Interviewer: The target is the bleomycin resistance protein from Bacteroidota: MISQIIPKLPFIDKQKTIDYYTNLGFEFVSDYGNYLIAVYNHSELHFFEFKDLMPTKSDFMLYLKISNNIDKFFDQIKAKNIEIHPNGTLETKPWHMKEFSLLDPNGTLLTFGEKV

The starting antibody Fv, numbered sequentially along each chain, is: VH: DVQLQESGPSLVKPSQTLSLTCSVTGDLGLVQVWSWIRKFPGNRLEYMGYVRGDGETLYNPSLKSRISITRDTSKNQYYLDLNSVTTEDTATYYCANMRLQYWGQGTLVTVSA VL: DIVLTQSPATLSVTPGNSVSLSCRASQSVSNNLHWYQQKSHESPRLLIKYATTLLSGIPSRFSGSGSGTDFTLSINSVETEDFGMYFCQQNFGELITFGGGTKLEIK

Modelled complex:
Amino acid sequence: MISQIIPKLPFIDKQKTIDYYTNLGFEFVSDYGNYLIAVYNHSELHFFEFKDLMPTKSDFMLYLKISNNIDKFFDQIKAKNIEIHPNGTLETKPWHMKEFSLLDPNGTLLTFGEKV
Amino acid sequence: DVQLQESGPSLVKPSQTLSLTCSVTGDLGLVQVWSWIRKFPGNRLEYMGYVRGDGETLYNPSLKSRISITRDTSKNQYYLDLNSVTTEDTATYYCANMRLQYWGQGTLVTVSA
Amino acid sequence: DIVLTQSPATLSVTPGNSVSLSCRASQSVSNNLHWYQQKSHESPRLLIKYATTLLSGIPSRFSGSGSGTDFTLSINSVETEDFGMYFCQQNFGELITFGGGTKLEIK
């Protein structure tokens, strides 16, 4: 029985990636140099080293569901001077989700959404 | 903006359970992982373990059979229980965040008959 | 367990002089080595993360170097407020360990 699904995302620069996701509220609980494990409440993200990755050509992406108050989360992100993706500012979509997007230092697209 | 405060008894008798509370105040922001560390007489530091926001723990193998780290999210409190203490458990106990950047002030616990 | 060995155990210095503190790991910890200062009756204070990165608010006279097994904390022109204990700490893998400390004292 599969008990959990854990995304593996690339990183180019370890320190930049740790700093970025820590600023988003993740906590890095394991660091093996070329492999990182971060947690956020019940969720985990793993990161693998990918030094040759071109961020502008990356197809990595993740959808993060917000269970309560995406507006407050968005405000917290903005208060930390984290850049919102220009084509992904906070907006209600036709599929009944309120969403915004971030681009991490490795070119990974993070879309946050809450059902409205 | 995050502040940590340890509390509990300063004296514990051998074979009893040492129980400490870490109270966290200020802007918690997003989910946090909280650690316990102790400093023995002679300045040796030992990482004891952590508890995650989901209740999962990691314990130092040297303490695994005696240690329990738990949390109460409604009170923003984190707890250390160390069973069957001896005089060798005399130390200053600290709580800290996962990155060990924010530390409490520390509380000295003496284990003595 | 990854053992961190700090040397010297005690370092006496006249303010204005520069010092270097050593931390050696029993196996490679990559750049997962961090430096703390602890003054009497205070909690540890993080100075340097990931071997070389100075924390905000830490004076630029502090610097870190090394990787793998050999790491150095340098203090250029020691000031009177710098006296106290210095610890290294590693977080390679899952289990955190600390060095035994170096006491920096006035000569």

Designer: All structures here are modeled, and every binding effect is predicted rather than measured.

Interviewer: Is the variant with VH p.Gly29Glu, p.Leu30Met and p.Gly53Thr predicted to improve on the start?

Designer: Yes, an improvement, and it becomes the working design. VH Glu29 gains a salt bridge to target Lys72 and a hydrogen bond to target Gln76. VH Met30 keeps leucine's contact with target Gly25 and also reaches target Asn23 and Lys80. VH Thr53, like glycine, only grazes target Asn41. The wider reach of CDR-H1 may explain the gain.

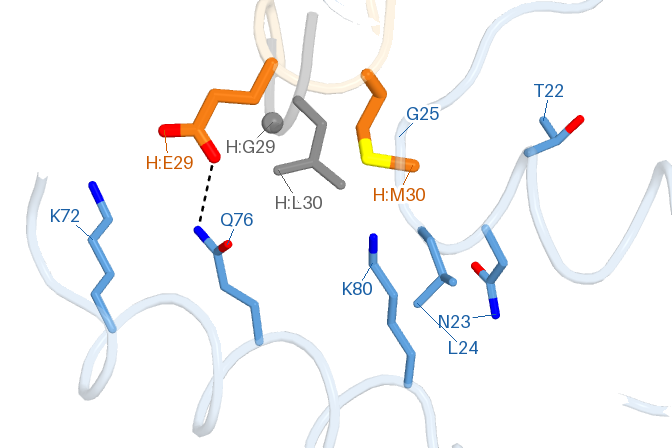
VH p.Leu30Met and p.Gly29Glu near target Gly25, Lys72 and Gln76, with old side chains gray, new ones orange and target residues blue. Throughout, dashed lines are the polar contacts of just the one model drawn; the text goes by what most predictions agree on, which may be fewer bonds.

Interviewer: Do VH p.Met98Arg, VH p.Gln101Ala and VL p.Phe92Tyr make it bind better?

Designer: Yes, predicted binding goes up, and all three carry forward. Where methionine rested against target Val29, VH Arg98 also hydrogen-bonds to that residue's backbone and, through its own backbone, to target Glu27. VL Tyr92 stays against target Tyr32 and adds a bond to its backbone. VH Ala101 makes no lasting contact. The new bonds seem to outweigh the loss of both VH Glu29 contacts.

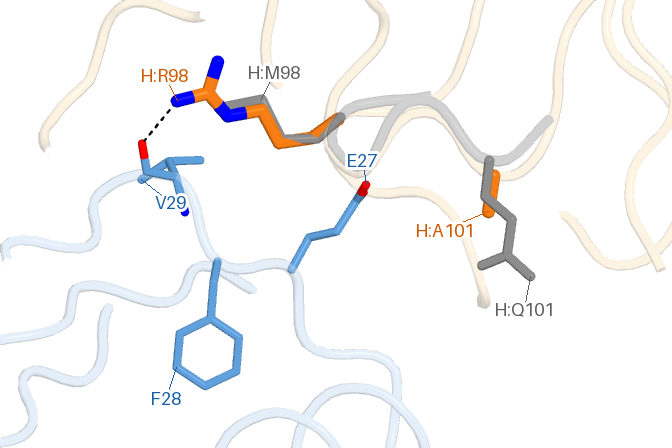
VH p.Met98Arg and p.Gln101Ala, with target Glu27, Phe28 and Val29.

Interviewer: With VH p.Asp54Gly, VL p.Asn31Asp and VL p.Asn32Thr, is binding tightened or loosened?

Designer: Loosened, by the look of the prediction. VL Thr32 loses asparagine's hydrogen bonds to target Lys14 and Asp31. VL Asp31 forms a salt bridge with that lysine but sits near the target's Asp31, which probably repels it. VH Gly54 trades packing against target His42 for a backbone bond. None is kept.

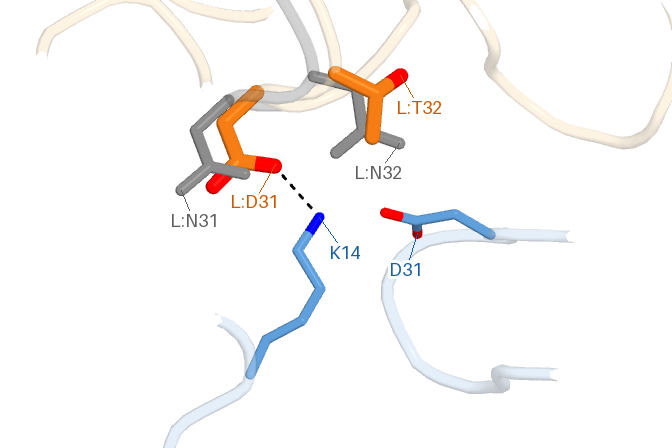
VL p.Asn32Thr and p.Asn31Asp beside target Lys14 and Asp31.

Interviewer: What is your verdict on VH p.Arg52Pro, p.Asp54His and p.Arg98Asn: help, hindrance or neither?

Designer: A large predicted hindrance. The variant has no reliable placement on the target, so its contacts are unknown. It removes the arginines that engage target Glu44, Glu27 and Val29, a plausible cost.

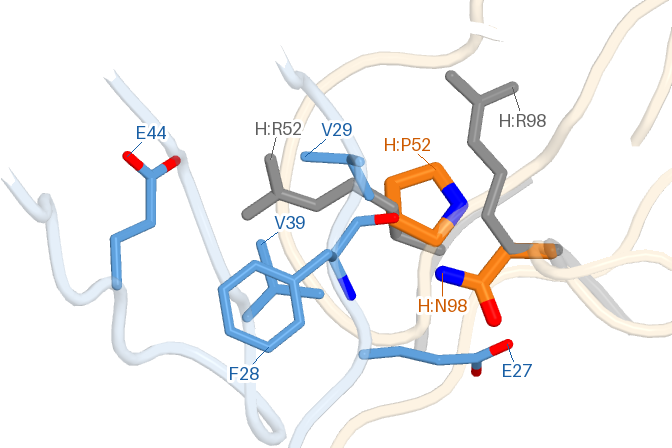
VH p.Arg98Asn and p.Arg52Pro laid onto the earlier design's pose, with target Glu27, Val29 and Glu44.

Interviewer: Is VH p.Arg99Ser predicted to improve on the working design?

Designer: Yes, an improvement, and it is kept. Arginine lay against target Thr22, whereas serine just brushes target Glu27. Nearby, VH Asn97 gains a hydrogen bond to that glutamate, so the smaller side chain may let the loop settle more favorably.

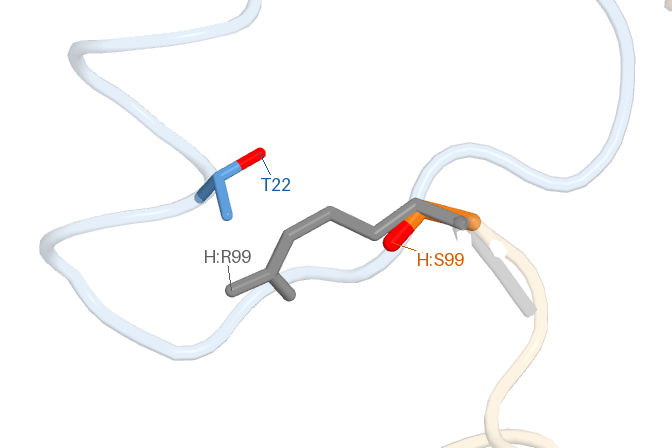
VH p.Arg99Ser with target Thr22.

Interviewer: Do VH p.Leu28Val, p.Trp34Val and p.Leu58Phe make it bind better?

Designer: Yes, computed binding goes up, and all three join the working design. None holds a steady target contact before or after, so direct contacts don't explain it. Elsewhere, VL Glu94 gains a hydrogen bond to target Ser30, and VH Thr53 eases off target Asn41. The effect may be indirect.

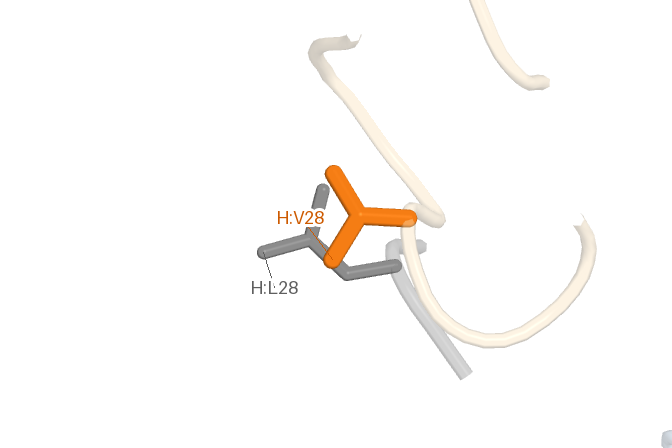
VH p.Leu28Val, with no target residue close enough to draw.

Interviewer: Do VH p.Arg98Ile, VH p.Ser99Gly and VL p.Glu94Asp tighten or loosen binding?

Designer: They loosen it greatly in the model. VH Ile98 still touches target Glu27 and Val29 but loses both hydrogen bonds, suggesting that packing alone is insufficient there. VH Gly99 grazes target Glu27 as serine did. The shorter VL Asp94 keeps the bond to target Tyr32 but drops the one to target Ser30.

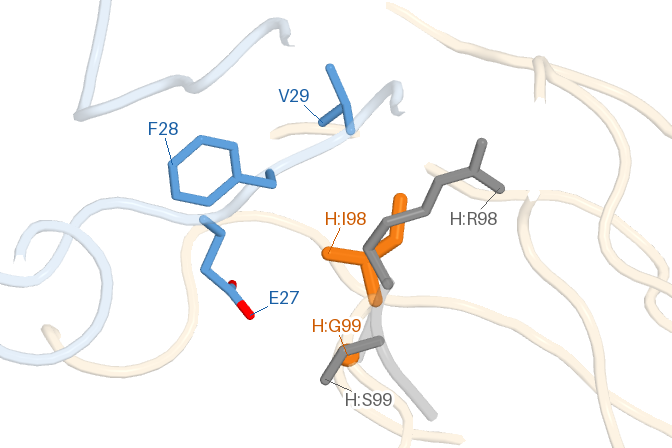
VH p.Arg98Ile and p.Ser99Gly beside target Glu27, Phe28 and Val29.

Interviewer: Is VH p.Gln32Arg a help, a hindrance or neither?

Designer: Neither, really, as predicted, so glutamine stays. Both residues bond through their backbone to target Glu27, lie against target Val39 and Tyr40, and bond to target Asn41. Arginine adds a bond to the backbone of target Gly25, while VH Asn97 loses its bond to target Glu27, perhaps an even trade.

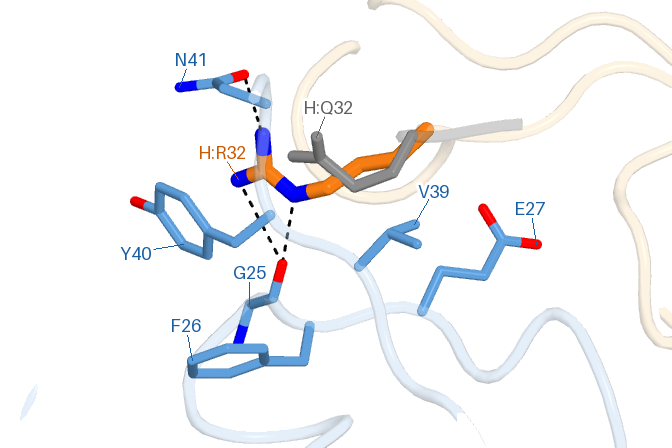
VH p.Gln32Arg among target Gly25, Glu27, Val39, Tyr40 and Asn41.

Interviewer: Are VH p.Tyr50Trp, VL p.Asn32Asp and VL p.Gly93Leu expected to be an improvement?

Designer: No, a large step backward, with no dependable bound arrangement. In the working design, VH Tyr50 rests on target Val29, and VL Asn32 and Gly93 both bond to target Asp31. An acid facing that aspartate could be repelled, and the larger side chains could crowd the interface, but this is inference.

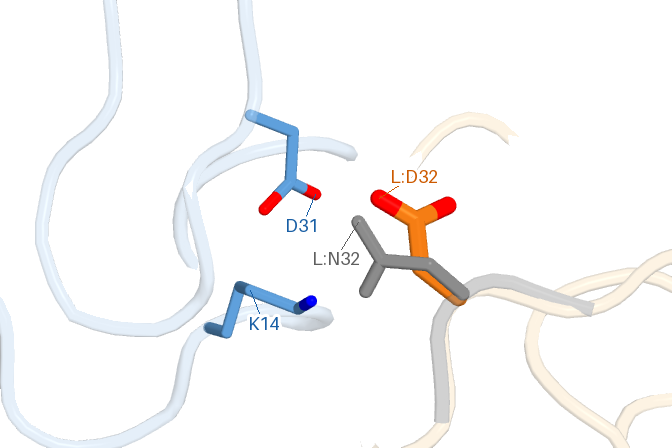
VL p.Asn32Asp laid onto the earlier design's pose, with target Lys14 and Asp31.

Interviewer: Does it bind better with VH p.Tyr50Phe, VH p.Arg98Tyr and VL p.Tyr92Phe?

Designer: No, it is predicted to bind far worse. VH Phe50 loses contact with target Val29, and VL Phe92, lacking the hydroxyl, loses the bond to the backbone of target Tyr32. VH Tyr98 keeps both hydrogen bonds but shifts its packing from target Glu27 to Phe28. Other VL bonds to target Ser30 and Asp31 also go, so no one substitution can be blamed.

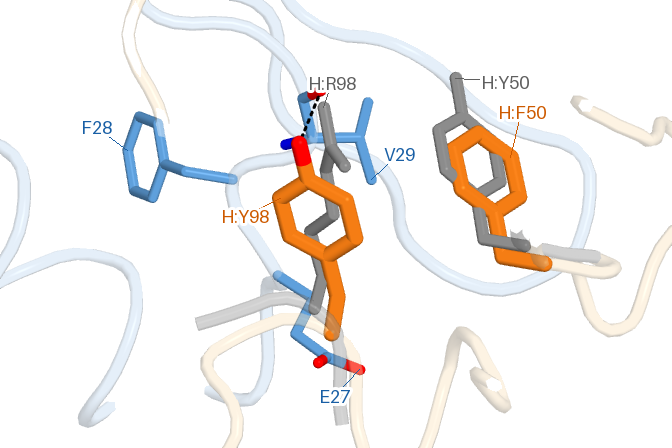
VH p.Arg98Tyr and p.Tyr50Phe with target Glu27, Phe28 and Val29.

Interviewer: With VH p.Val31Lys, p.Gln32Tyr and p.Arg52Ile, is binding tightened or loosened?

Designer: Much loosened, the prediction suggests, and the complex is too uncertain to read. VH Val31 only skimmed target Glu27, so likelier causes are disturbing the many contacts of VH Gln32 or losing the salt bridge from VH Arg52 to target Glu44.

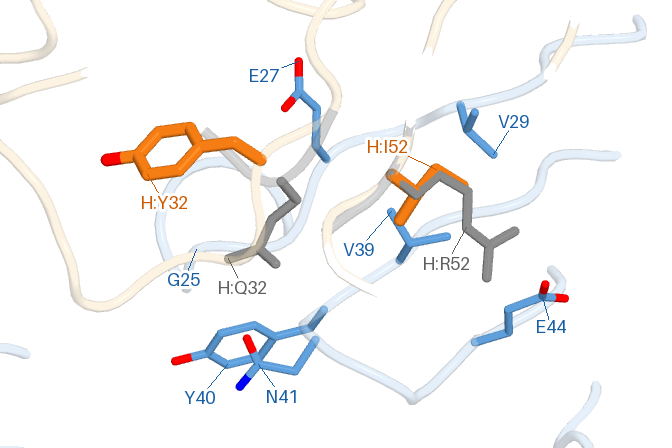
VH p.Gln32Tyr and p.Arg52Ile laid onto the earlier design's pose, with target Glu27, Val39 and Glu44.

Interviewer: Your verdict on VH p.Thr53Gly, VL p.Asn32Thr and VL p.Tyr92Phe?

Designer: A predicted hindrance. VH position 53 hardly meets the target either way. VL Thr32 and Phe92 lie against target Asp31 and Tyr32 but give up the hydrogen bonds to them and to target Lys14. Both variants with VL Thr32 fare worse, which suggests this polar patch suits asparagine's amide.

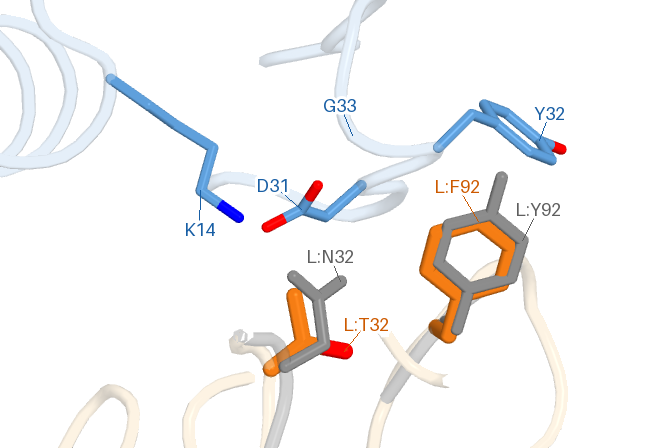
VL p.Tyr92Phe and p.Asn32Thr with target Lys14, Asp31 and Tyr32.

Interviewer: Are VH p.Asp54His, VL p.Tyr50Arg and VL p.Thr53His predicted to be an improvement?

Designer: No, a large step backward. VL Arg50 gains a salt bridge to target Asp19 and lies along target Gln15 and Ile18, but loses tyrosine's contact with target Lys14 and its bond to target Asp31. VL His53 loses threonine's bond to target Gln15, while VH His54 still touches target His42. The new charge pair apparently cannot cover the losses.

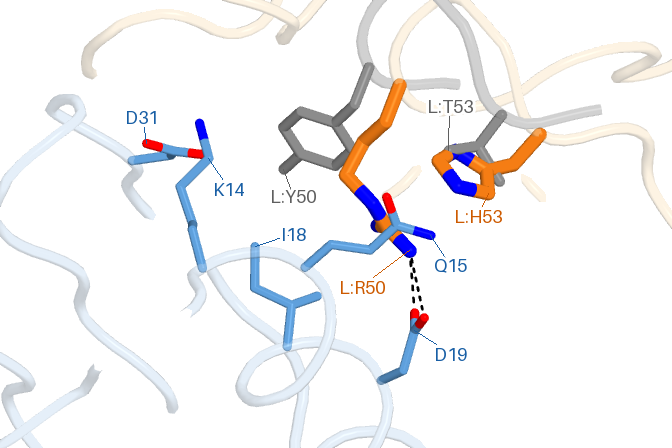
VL p.Tyr50Arg and p.Thr53His with target Lys14, Gln15, Ile18, Asp19 and Asp31.

Interviewer: Does VL p.Glu94Asp alone make it bind better?

Designer: No, predicted binding stays about the same, and glutamate remains. Here either acid bonds to target Ser30 and Tyr32. That points to VH p.Arg98Ile, VH p.Ser99Gly or the combination as the trouble in the earlier variant containing this substitution.

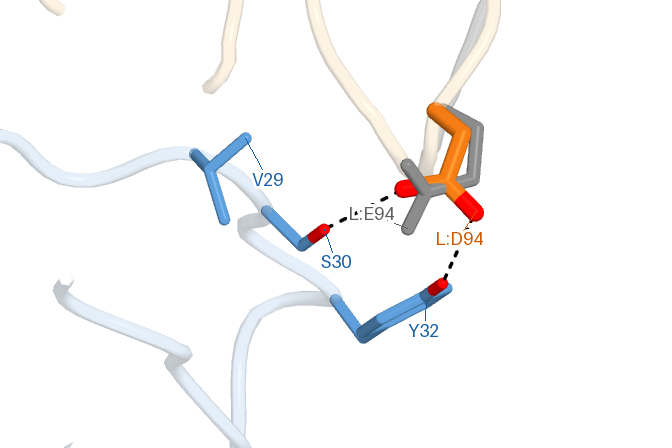
VL p.Glu94Asp beside target Ser30 and Tyr32.

Interviewer: And VH p.Arg52Pro alone: tightened or loosened?

Designer: Loosened, going by the model. Arginine lies across target Val39 and pairs with target Glu44. Proline scarcely reaches the valine and has no charge to offer the glutamate. VH Asp54 gains a bond to target His42, but the long, positive side chain appears to be worth more.

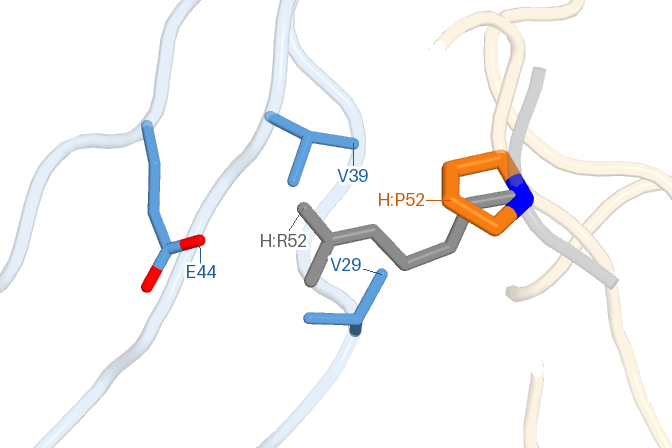
VH p.Arg52Pro with target Val29, Val39 and Glu44.

Interviewer: Is VL p.Gly93Pro a help, a hindrance or neither?

Designer: A computed hindrance. Proline keeps glycine's backbone-to-backbone bond with target Asp31 and adds contact with target Tyr32. However, VL Tyr50 loses its bond to target Asp31, and VH Val33 comes off target Val29. The rigid ring may shift the fit.

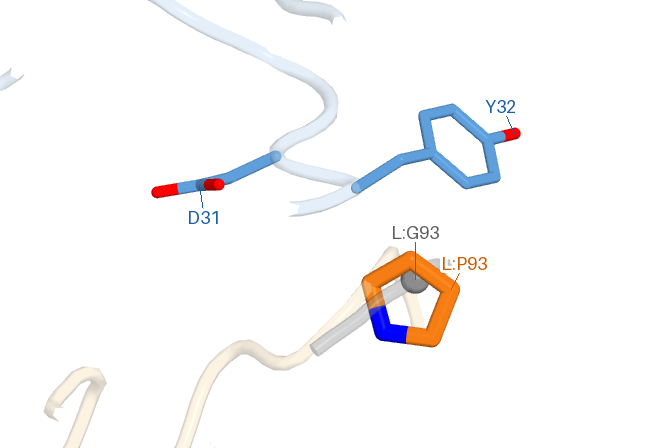
VL p.Gly93Pro beside target Asp31 and Tyr32.

Interviewer: Are VH p.Tyr50Ala, VL p.Asn31Gln and VL p.Tyr92Trp predicted to improve on the working design?

Designer: No, a large step backward. VH Ala50 no longer reaches target Val29, and VL Gln31 loses asparagine's bond to target Lys14. VL Trp92 spreads over target Tyr32 and Gly33 but lacks tyrosine's hydrogen bond. Other VL bonds to target Asp31 also disappear, and the extra aromatic surface seems poor compensation.

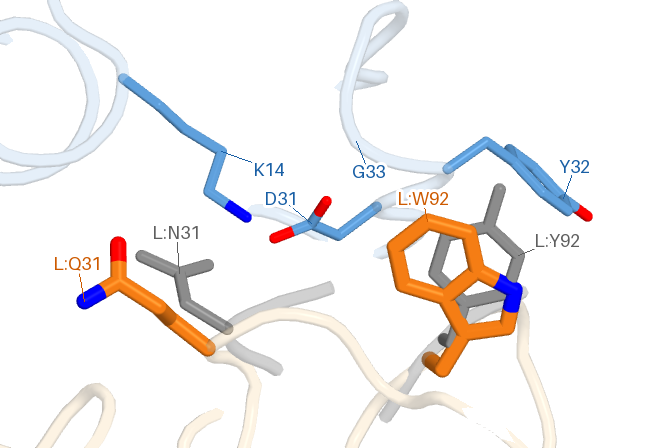
VL p.Tyr92Trp and p.Asn31Gln with target Lys14, Tyr32 and Gly33.

Interviewer: Which design comes out best?

Designer: The one carrying VH p.Leu28Val, p.Gly29Glu, p.Leu30Met, p.Trp34Val, p.Gly53Thr, p.Leu58Phe, p.Met98Arg, p.Arg99Ser and p.Gln101Ala, plus VL p.Phe92Tyr. It is predicted to bind far better than the start, with a confidently modeled interface.

Its sequence is: VH: DVQLQESGPSLVKPSQTLSLTCSVTGDVEMVQVVSWIRKFPGNRLEYMGYVRTDGETFYNPSLKSRISITRDTSKNQYYLDLNSVTTEDTATYYCANRSLAYWGQGTLVTVSA VL: DIVLTQSPATLSVTPGNSVSLSCRASQSVSNNLHWYQQKSHESPRLLIKYATTLLSGIPSRFSGSGSGTDFTLSINSVETEDFGMYFCQQNYGELITFGGGTKLEIK

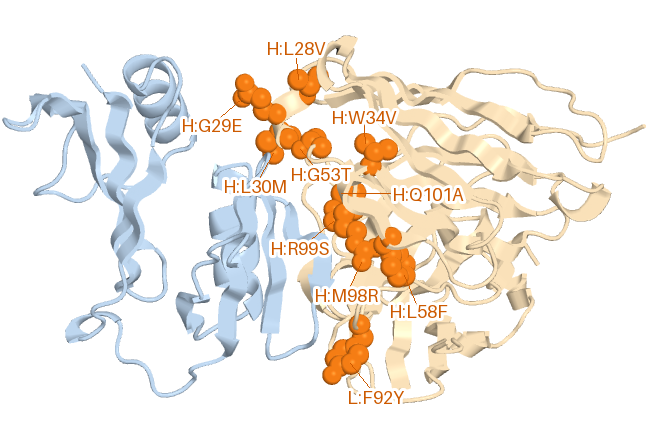
The whole final complex, with the target pale blue, the binder pale orange and side chains that differ from the start as orange spheres.

Interviewer: What does this target want from a binder?

Designer: The predictions favor hydrogen bonds combined with packing along target Glu27 to Tyr32, often involving backbone. VH Gln32, Val33, Asn97 and Arg98 hold the Glu27 end, and VH Tyr50 covers target Val29. VL Asn32, Tyr50, Tyr92, Gly93 and Glu94 hold the other end. On the target's helix, VL Asn31, Thr53 and Lys49 supply polar partners for its Lys14, Gln15 and Asp19.

Single substitutions give the firmest guidance: arginine over proline at VH 52, serine over arginine at VH 99, and glycine over proline at VL 93. VH 32 accepts glutamine or arginine, and VL 94 either acid. Less certainly, the grouped substitutions argue against stripping hydroxyls from interface tyrosines, placing acids beside target Asp31, or trading hydrogen bonds for packing alone.